The binder covers a patch of helices and loops on a LuxR C-terminal-related transcriptional regulator from an unclassified Mesorhizobium. This surface offers positively charged arginines, some nonpolar side chains and exposed backbone. All structures here are computed, and every verdict on binding is a prediction drawn from a modelled interface, not a measurement.

Target sequence, possibly a single domain: MQGQLRTLYRLTPTEAAVATTIARGEGLQAVADELGISLTTARTHLQHVFEKTETRRQAGLVRLIAASGVYERQ

Starting minibinder, 94 residues: SPPPGAYLDENVLGNPNPTLDDVEQLVQQIGVGVGKDPRAYAAQDRAFDSIDAARRDPSRADQVVDDMRELARYLEPAAAREMLELARRFAAAQ

This is the structural model for those sequences.
């Protein structure tokens, strides 16, 4: 999932991890905890994810990932 | 679950006069999908729509407050507390 997101949307490794966590329905605290970063840093990454994916909302990320087939299977 | 204030920086937490930008920041950053309830996503989308409407027409701020309160119903306790407190401050500042 993260590798396909990076390729498709030109996300950094950190941004792909953020996108994955948010797409699961989690919030920024879960991002910060999983990555060992501050909440402020996590928020900045999420803003970049929204910009690069041309989405504005968590539901948009969920739909984009589901519709694009960005899964680890193949 | 996140502690109180997990989504807002100290500038917003201590500000008695939050802006629509402060409201949008919180709405954008909460985790609404944990419970897998499609109504939570719909409530978040409605909040974004009312925020957009209030940017164009400030007299619509009451709808933002209503949508924040509805959205809080789908949040974990700490996030709900943050949403409701921000809604209270935003409403009072109008």
């Amino acid at each position: 999932m993260q590798g396909q997101l990076r390729t498709l949307y030109r996300l950094t490794p950190t941004e792909a991890a953020v996108a994955t966590t948010i797409a699961r329905g989690e919030g920024l605290q879960a991002v910060a905890d999983e990555l060992g970063i501050s909440l402020t840093t996590a928020r900045t990454h999420l803003q970049h994810v929204f910009e690069k994916t041309e989405t504005r909302r968590q539901a948009g990320l969920v739909r984009l990932i589901a519709a694009s087939g960005v899964y680890e299977r193949q | 679950s996140p502690p109180p204030g997990a989504y807002l920086d100290e500038n917003v937490l201590g500000n008695p006069n939050p802006t629509l930008d402060d409201v949008e920041q919180l709405v954008q950053q909460i985790g609404v999908g944990v419970g897998k309830d499609p109504r939570a996503y719909a409530a978040q989308d409605r909040a974004f729509d009312s925020i957009d409407a209030a940017r164009r027409d400030p007299s619509r701020a009451d709808q933002v407050v209503d949508d924040m309160r509805e959205l809080a119903r789908y949040l974990e306790p700490a996030a709900a507390r943050e949403m409701l407190e921000l809604a209270r401050r935003f409403a009072a500042a109008q």

Initially, the binder's first helix lies against target Leu28, Arg43 and Phe50, and the following loop hydrogen-bonds to target Gly25. Its second helix forms salt bridges with target Arg56 and Arg57. Each mutant carries replacements in the binder and is compared with the reference, the best design so far.

## Histidine and asparagine

What happens with Gly33His and Tyr41Asn? The modelled interface deteriorates, and no reliable pose emerges. In the reference, binder Gly33 makes a backbone hydrogen bond with target Gly25, while Tyr41 rests on target Gln58 and Ala59. Histidine may crowd the loop, or asparagine may offer too little nonpolar surface.

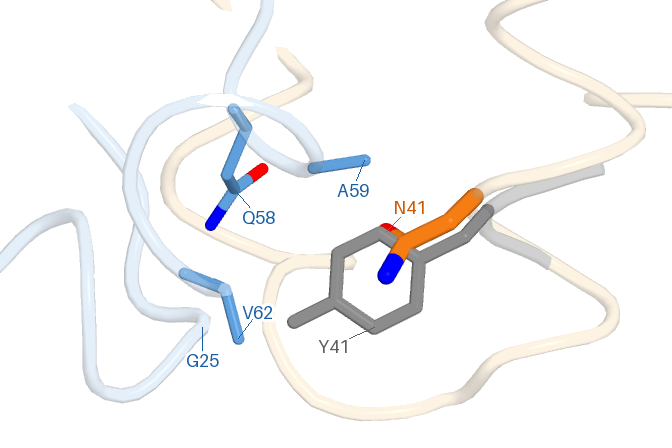
Tyr41Asn on the reference pose near target Gln58 and Ala59, with the old side chain gray, the new orange and target residues blue. Only one of the repeated predictions is pictured each time, with dashes for its possible hydrogen bonds; the discussion ignores those that don't recur across predictions.

## Two loops and the second helix

How do Leu8Gln, Gly31Asn, Tyr41Met and Phe48Asp fare? They make the modelled interface deteriorate, leaving the binder's placement uncertain. Binder Leu8 and Gly31 only graze the target, but Phe48 lies against target Arg57. Aspartate matches that arginine's charge yet gives up the broad aromatic face, one possible cost among several.

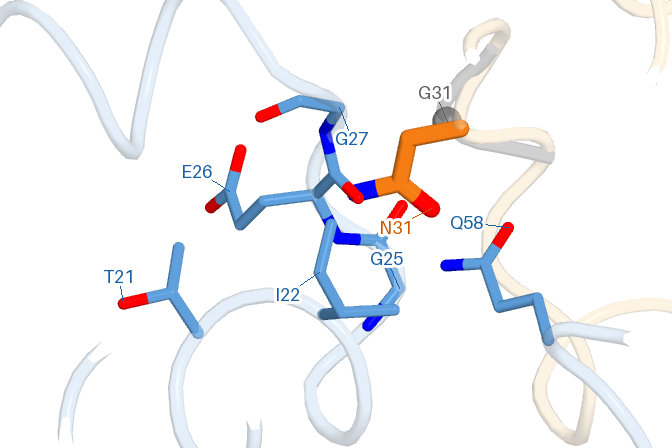
Gly31Asn on the reference pose, near target Gly25, Glu26 and Gly27.

## Moving a proline

And Pro2Asn, Gln29Asn, Val34Pro and Tyr41Leu? The modelled interface improves greatly, and this mutant becomes the reference.

The pose shifts. Binder Asn29, in the first helix, keeps the backbone hydrogen bond to target Leu28, adds one to target Gln29, and packs against target Leu39 instead of Leu28 and Arg43. Binder Leu41 trades target Gln58 for Val62 while keeping Ala59, a natural nonpolar match. Binder Pro34 loses valine's backbone bond to target Gly25 but still meets Glu26, and may stiffen the loop. Binder Asn2 merely brushes the target.

Binder Gln28 also gains a backbone bond to target Leu28. Better backbone pairing may explain the gain, though no replacement can be credited alone.

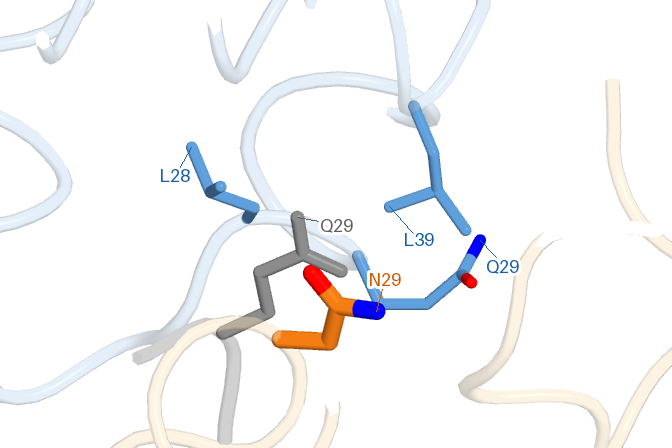
Gln29Asn, with the old binder laid onto the new pose, beside target Leu28, Gln29 and Leu39.

## Neighbours in the loop

What do Gly33Ser and Pro34Ala do? The modelled interface deteriorates sharply. Binder Ser33 lacks glycine's backbone bond to target Gly25, and Ala34 loses proline's contact with target Glu26. Glycine permits unusual backbone angles and proline restricts them, so the pair may shape this turn.

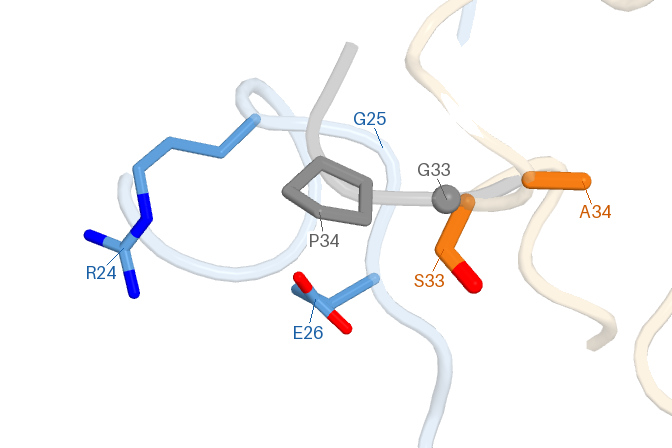
Gly33Ser and Pro34Ala beside target Arg24, Gly25 and Glu26.

## Methionine and leucine

How does the binder take Leu8Met and Gln44Leu? Its modelled interface deteriorates badly. Binder Met8 loses a light touch on target Leu39. In the second helix, Leu44 still packs against target Gln58 but cannot form glutamine's hydrogen bond, which suggests that shape alone is insufficient here.

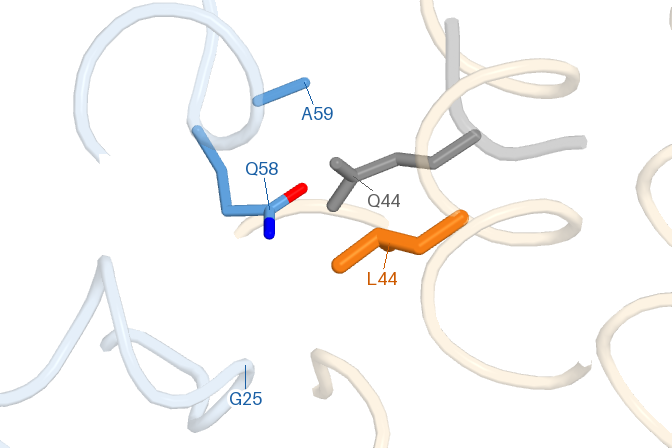
Gln44Leu near target Gln58 and Ala59.

## Small polar residues

What about Gly33Asn with Gln44Ser? A large deterioration of the modelled interface follows, with a shifted pose. Binder Asn33 loses the backbone bond to target Gly25, and Ser44, probably too short, has no stable contact. The backbone bond between binder Gln28 and target Leu28 also disappears.

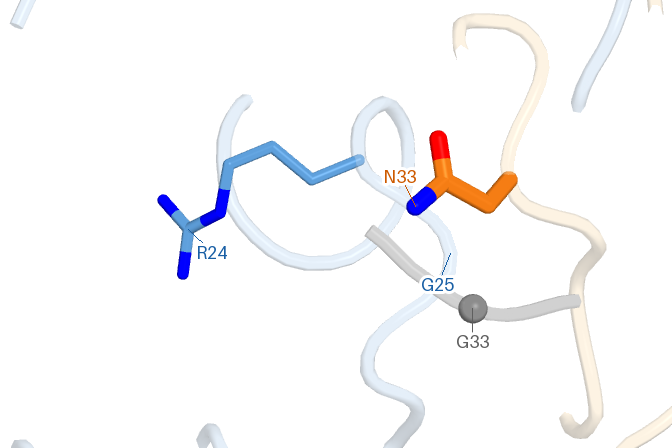
Gly33Asn beside target Arg24 and Gly25.

## Two aspartates

Where do Leu8Tyr, Asp9Ala, Asn29Ser and Asp45Tyr lead? The modelled interface deteriorates steeply, with no dependable pose. In the reference, binder Asp9 and Asp45 form salt bridges with target Arg43 and Arg63, respectively. Neither new residue is charged, a plausible cause, although the changes near target Leu39 may contribute.

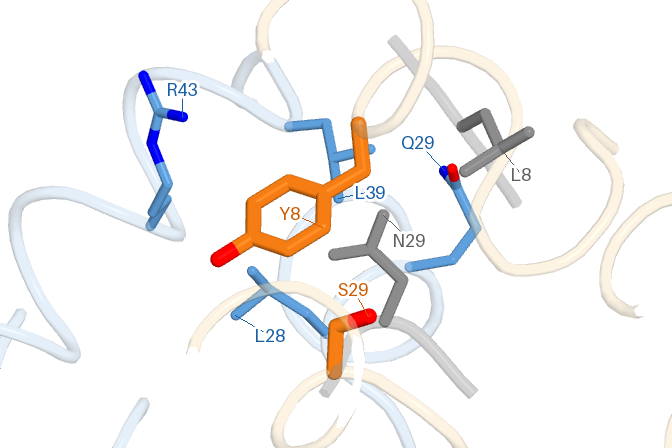
Asn29Ser and Leu8Tyr near target Leu28, Gln29, Leu39 and Arg43.

## Leucine and tyrosine

What comes of Val32Leu and Asp52Tyr? The modelled interface deteriorates heavily, and the binder finds no settled position. Binder Val32 packs against target Gly25 and bonds to its backbone, while Asp52 pairs with target Arg56 and Arg57. Tyrosine cannot make those salt bridges, and leucine's different branching may disturb the loop.

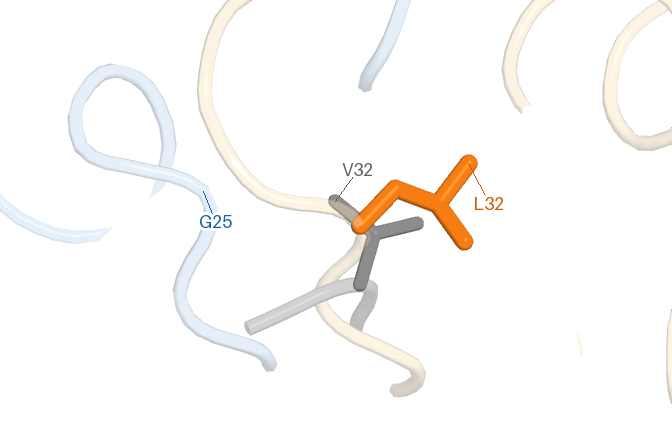
Val32Leu beside target Gly25.

## Near both ends of the site

How about Tyr7His, Leu8Tyr, Gln44Asn and Asp49Ala? Together they make the modelled interface deteriorate severely, without a credible pose. Alanine removes the charge that pairs binder Asp49 with target Arg57. Asparagine may fall short of target Gln58, and histidine offers target Gln29 a smaller ring.

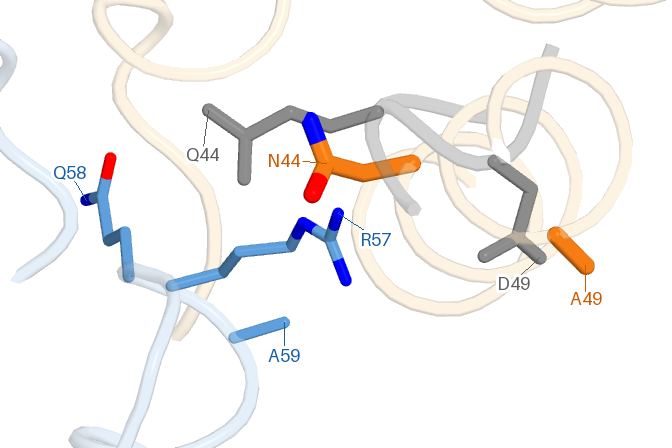
Gln44Asn and Asp49Ala near target Arg57, Gln58 and Ala59.

## Revisiting earlier positions

What follows from Asn2Pro, Asn29Val, Pro34Val and Gln44Asp? The pose's modelled interface deteriorates greatly. The binder shifts, and its Val29 meets target Arg43 without the backbone bonds to target Leu28 and Gln29. Binder Val34 loses touch with target Glu26, and Asp44 drops the bond to target Gln58. Binder Pro2 gains packing on target Leu39, apparently too little compensation.

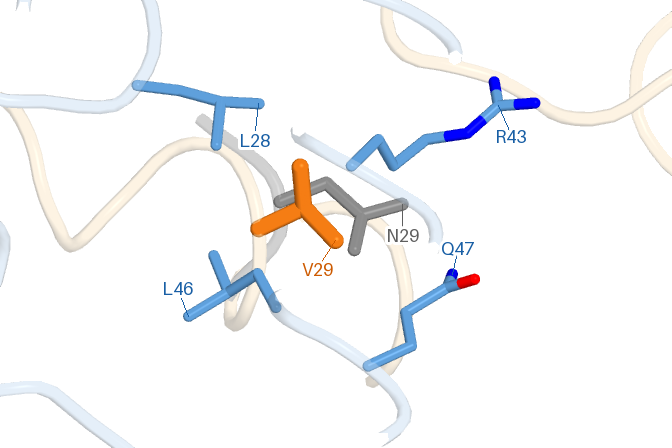
Asn29Val, with the old binder laid onto the new pose, near target Leu28 and Arg43.

## Four scattered sites

What is the effect of Asp9Tyr, Asn29Leu, Pro34Ser and Phe48Ala? The modelled interface deteriorates drastically, and no pose can be trusted. The binder gives up the charge facing target Arg43 and the ring against target Arg57. Positions 29 and 34 change too, so the cause stays open.

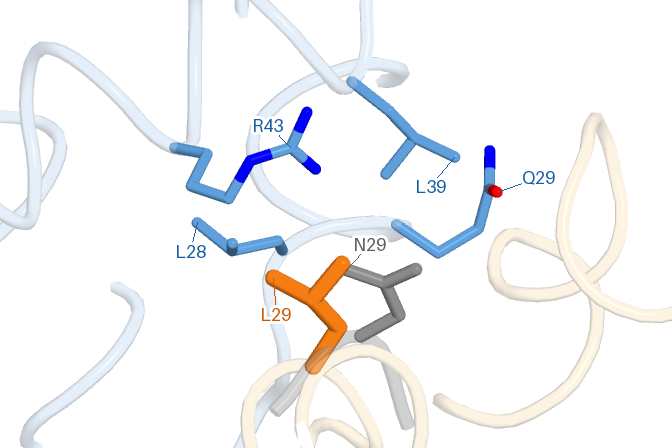
Asn29Leu on the reference pose, near target Leu28, Gln29 and Leu39.

## The loop and the fourth helix

What do Val32Ile and Ala78Glu bring? The modelled interface improves, and both carry forward into a new reference. Binder Ile32 keeps valine's packing and backbone bond with target Gly25, while position 78 has no stable target contact before or after. Isoleucine, unlike leucine, shares valine's branching next to the backbone, which may preserve the loop's shape. The contacts do not explain the gain, however, and binder Gln25 even loses a hydrogen bond to target Arg43.

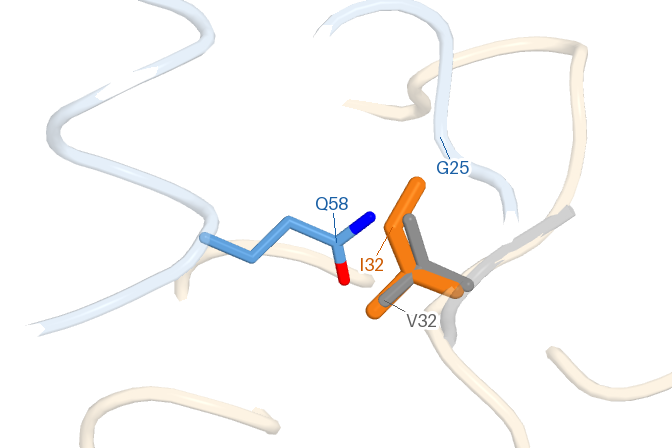
Val32Ile near target Gly25 and Gln58.

## Within the first helix

How do Gln25Asp and Ile30His turn out? The modelled interface deteriorates sharply, leaving no convincing pose. Binder Gln25 packs against target Arg43, and aspartate may be too short despite its complementary charge. Binder Ile30 only skims the target, so histidine might instead upset the binder's own packing.

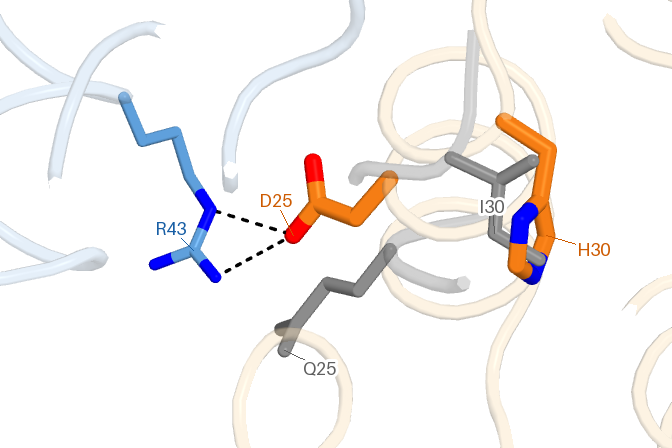
Gln25Asp and Ile30His with target Arg43.

## Aromatics in the loop

What happens under Asp9Asn, Ile32Phe, Lys36Tyr and Leu41Ala? Deterioration of the modelled interface is severe, and the pose is unresolved. Binder Lys36 and Leu41 both pack against target Val62, which alanine may not reach. The new rings may crowd the loop, and asparagine removes the charge facing target Arg43.

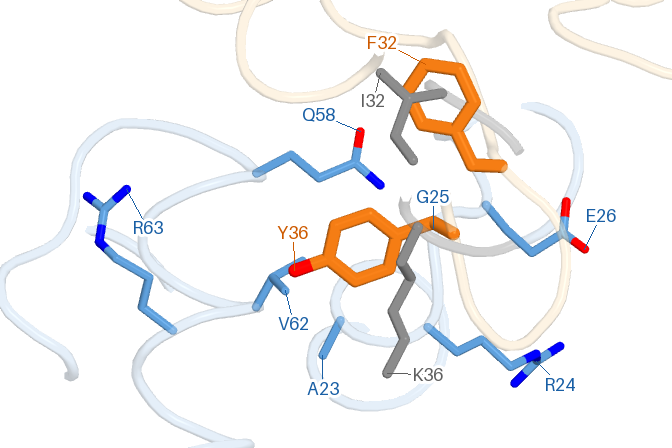
Lys36Tyr and Ile32Phe on the reference pose, near target Arg24, Gly25 and Val62.

## Threonines and glutamates

And Gly31Thr, Lys36Glu, Gln44Thr and Phe48Glu? The modelled interface deteriorates by a wide margin, with no firm pose. Glutamates might seem to suit target Arg24 and Arg57, but they displace side chains that pack against those arginines. The threonines may also crowd target Gly25 or miss target Gln58.

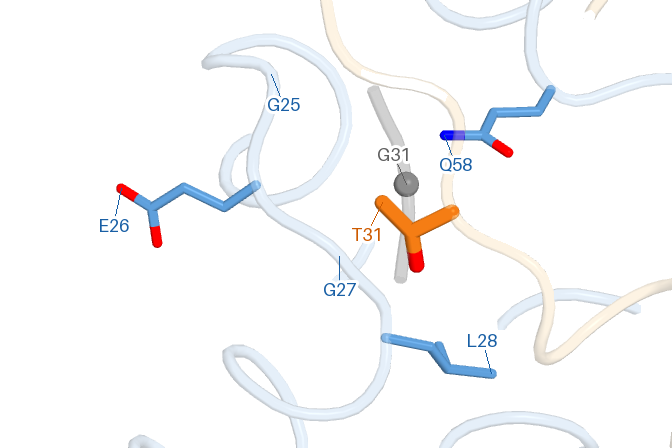
Gly31Thr near target Gly25, Glu26 and Gly27.

## A pair of amides

What results from Gln28Asn and Pro34Gln? The modelled interface deteriorates strongly. In a shifted pose, binder Asn28 contacts target Phe50, Arg57 and Gln58 instead of bonding to the backbone of target Leu28. Binder Asn29 loses its bond to target Gln29, and Gln34 makes no lasting contact. The new contacts seem a poor exchange for backbone pairing.

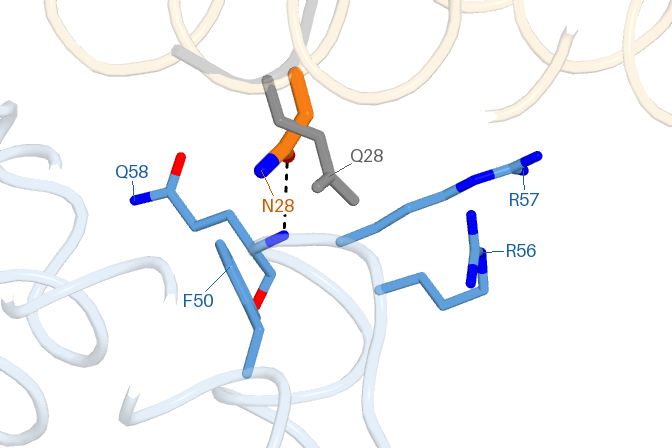
Gln28Asn, with the old binder laid onto the new pose, near target Phe50, Arg57 and Gln58.

## What the target wants

The best design carries Pro2Asn, Gln29Asn, Val32Ile, Val34Pro, Tyr41Leu and Ala78Glu, and its modelled interface improves greatly on the start.

Final sequence: SNPPGAYLDENVLGNPNPTLDDVEQLVQNIGIGPGKDPRALAAQDRAFDSIDAARRDPSRADQVVDDMRELARYLEPEAAREMLELARRFAAAQ

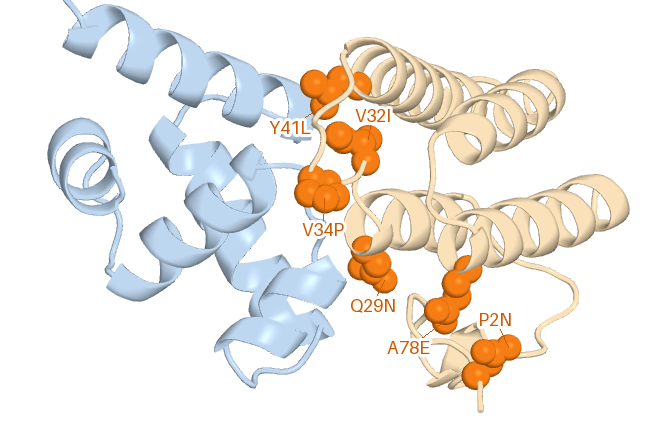
The final complex, with the target pale blue, the binder pale orange and side chains that differ from the start as orange spheres.

The predictions favor backbone pairing: binder Gln28 and Asn29 with target Leu28 and Gln29, and binder Ile32 and Gly33 with target Gly25, followed by proline at 34. They favor binder aspartates at 9 for target Arg43, and at 45, 49 and 52 for target Arg57, with the last also reaching Arg56. On the binder's second helix, they favor leucine at 41 against target Ala59 and Val62, glutamine at 44 for target Gln58, and phenylalanine at 48 against target Arg57.

They disfavor adding side chains at binder glycines 31 and 33, removing those aspartates, and trading packing residues for acids just because an arginine is near. Since every mutant combines replacements, each preference remains an inference.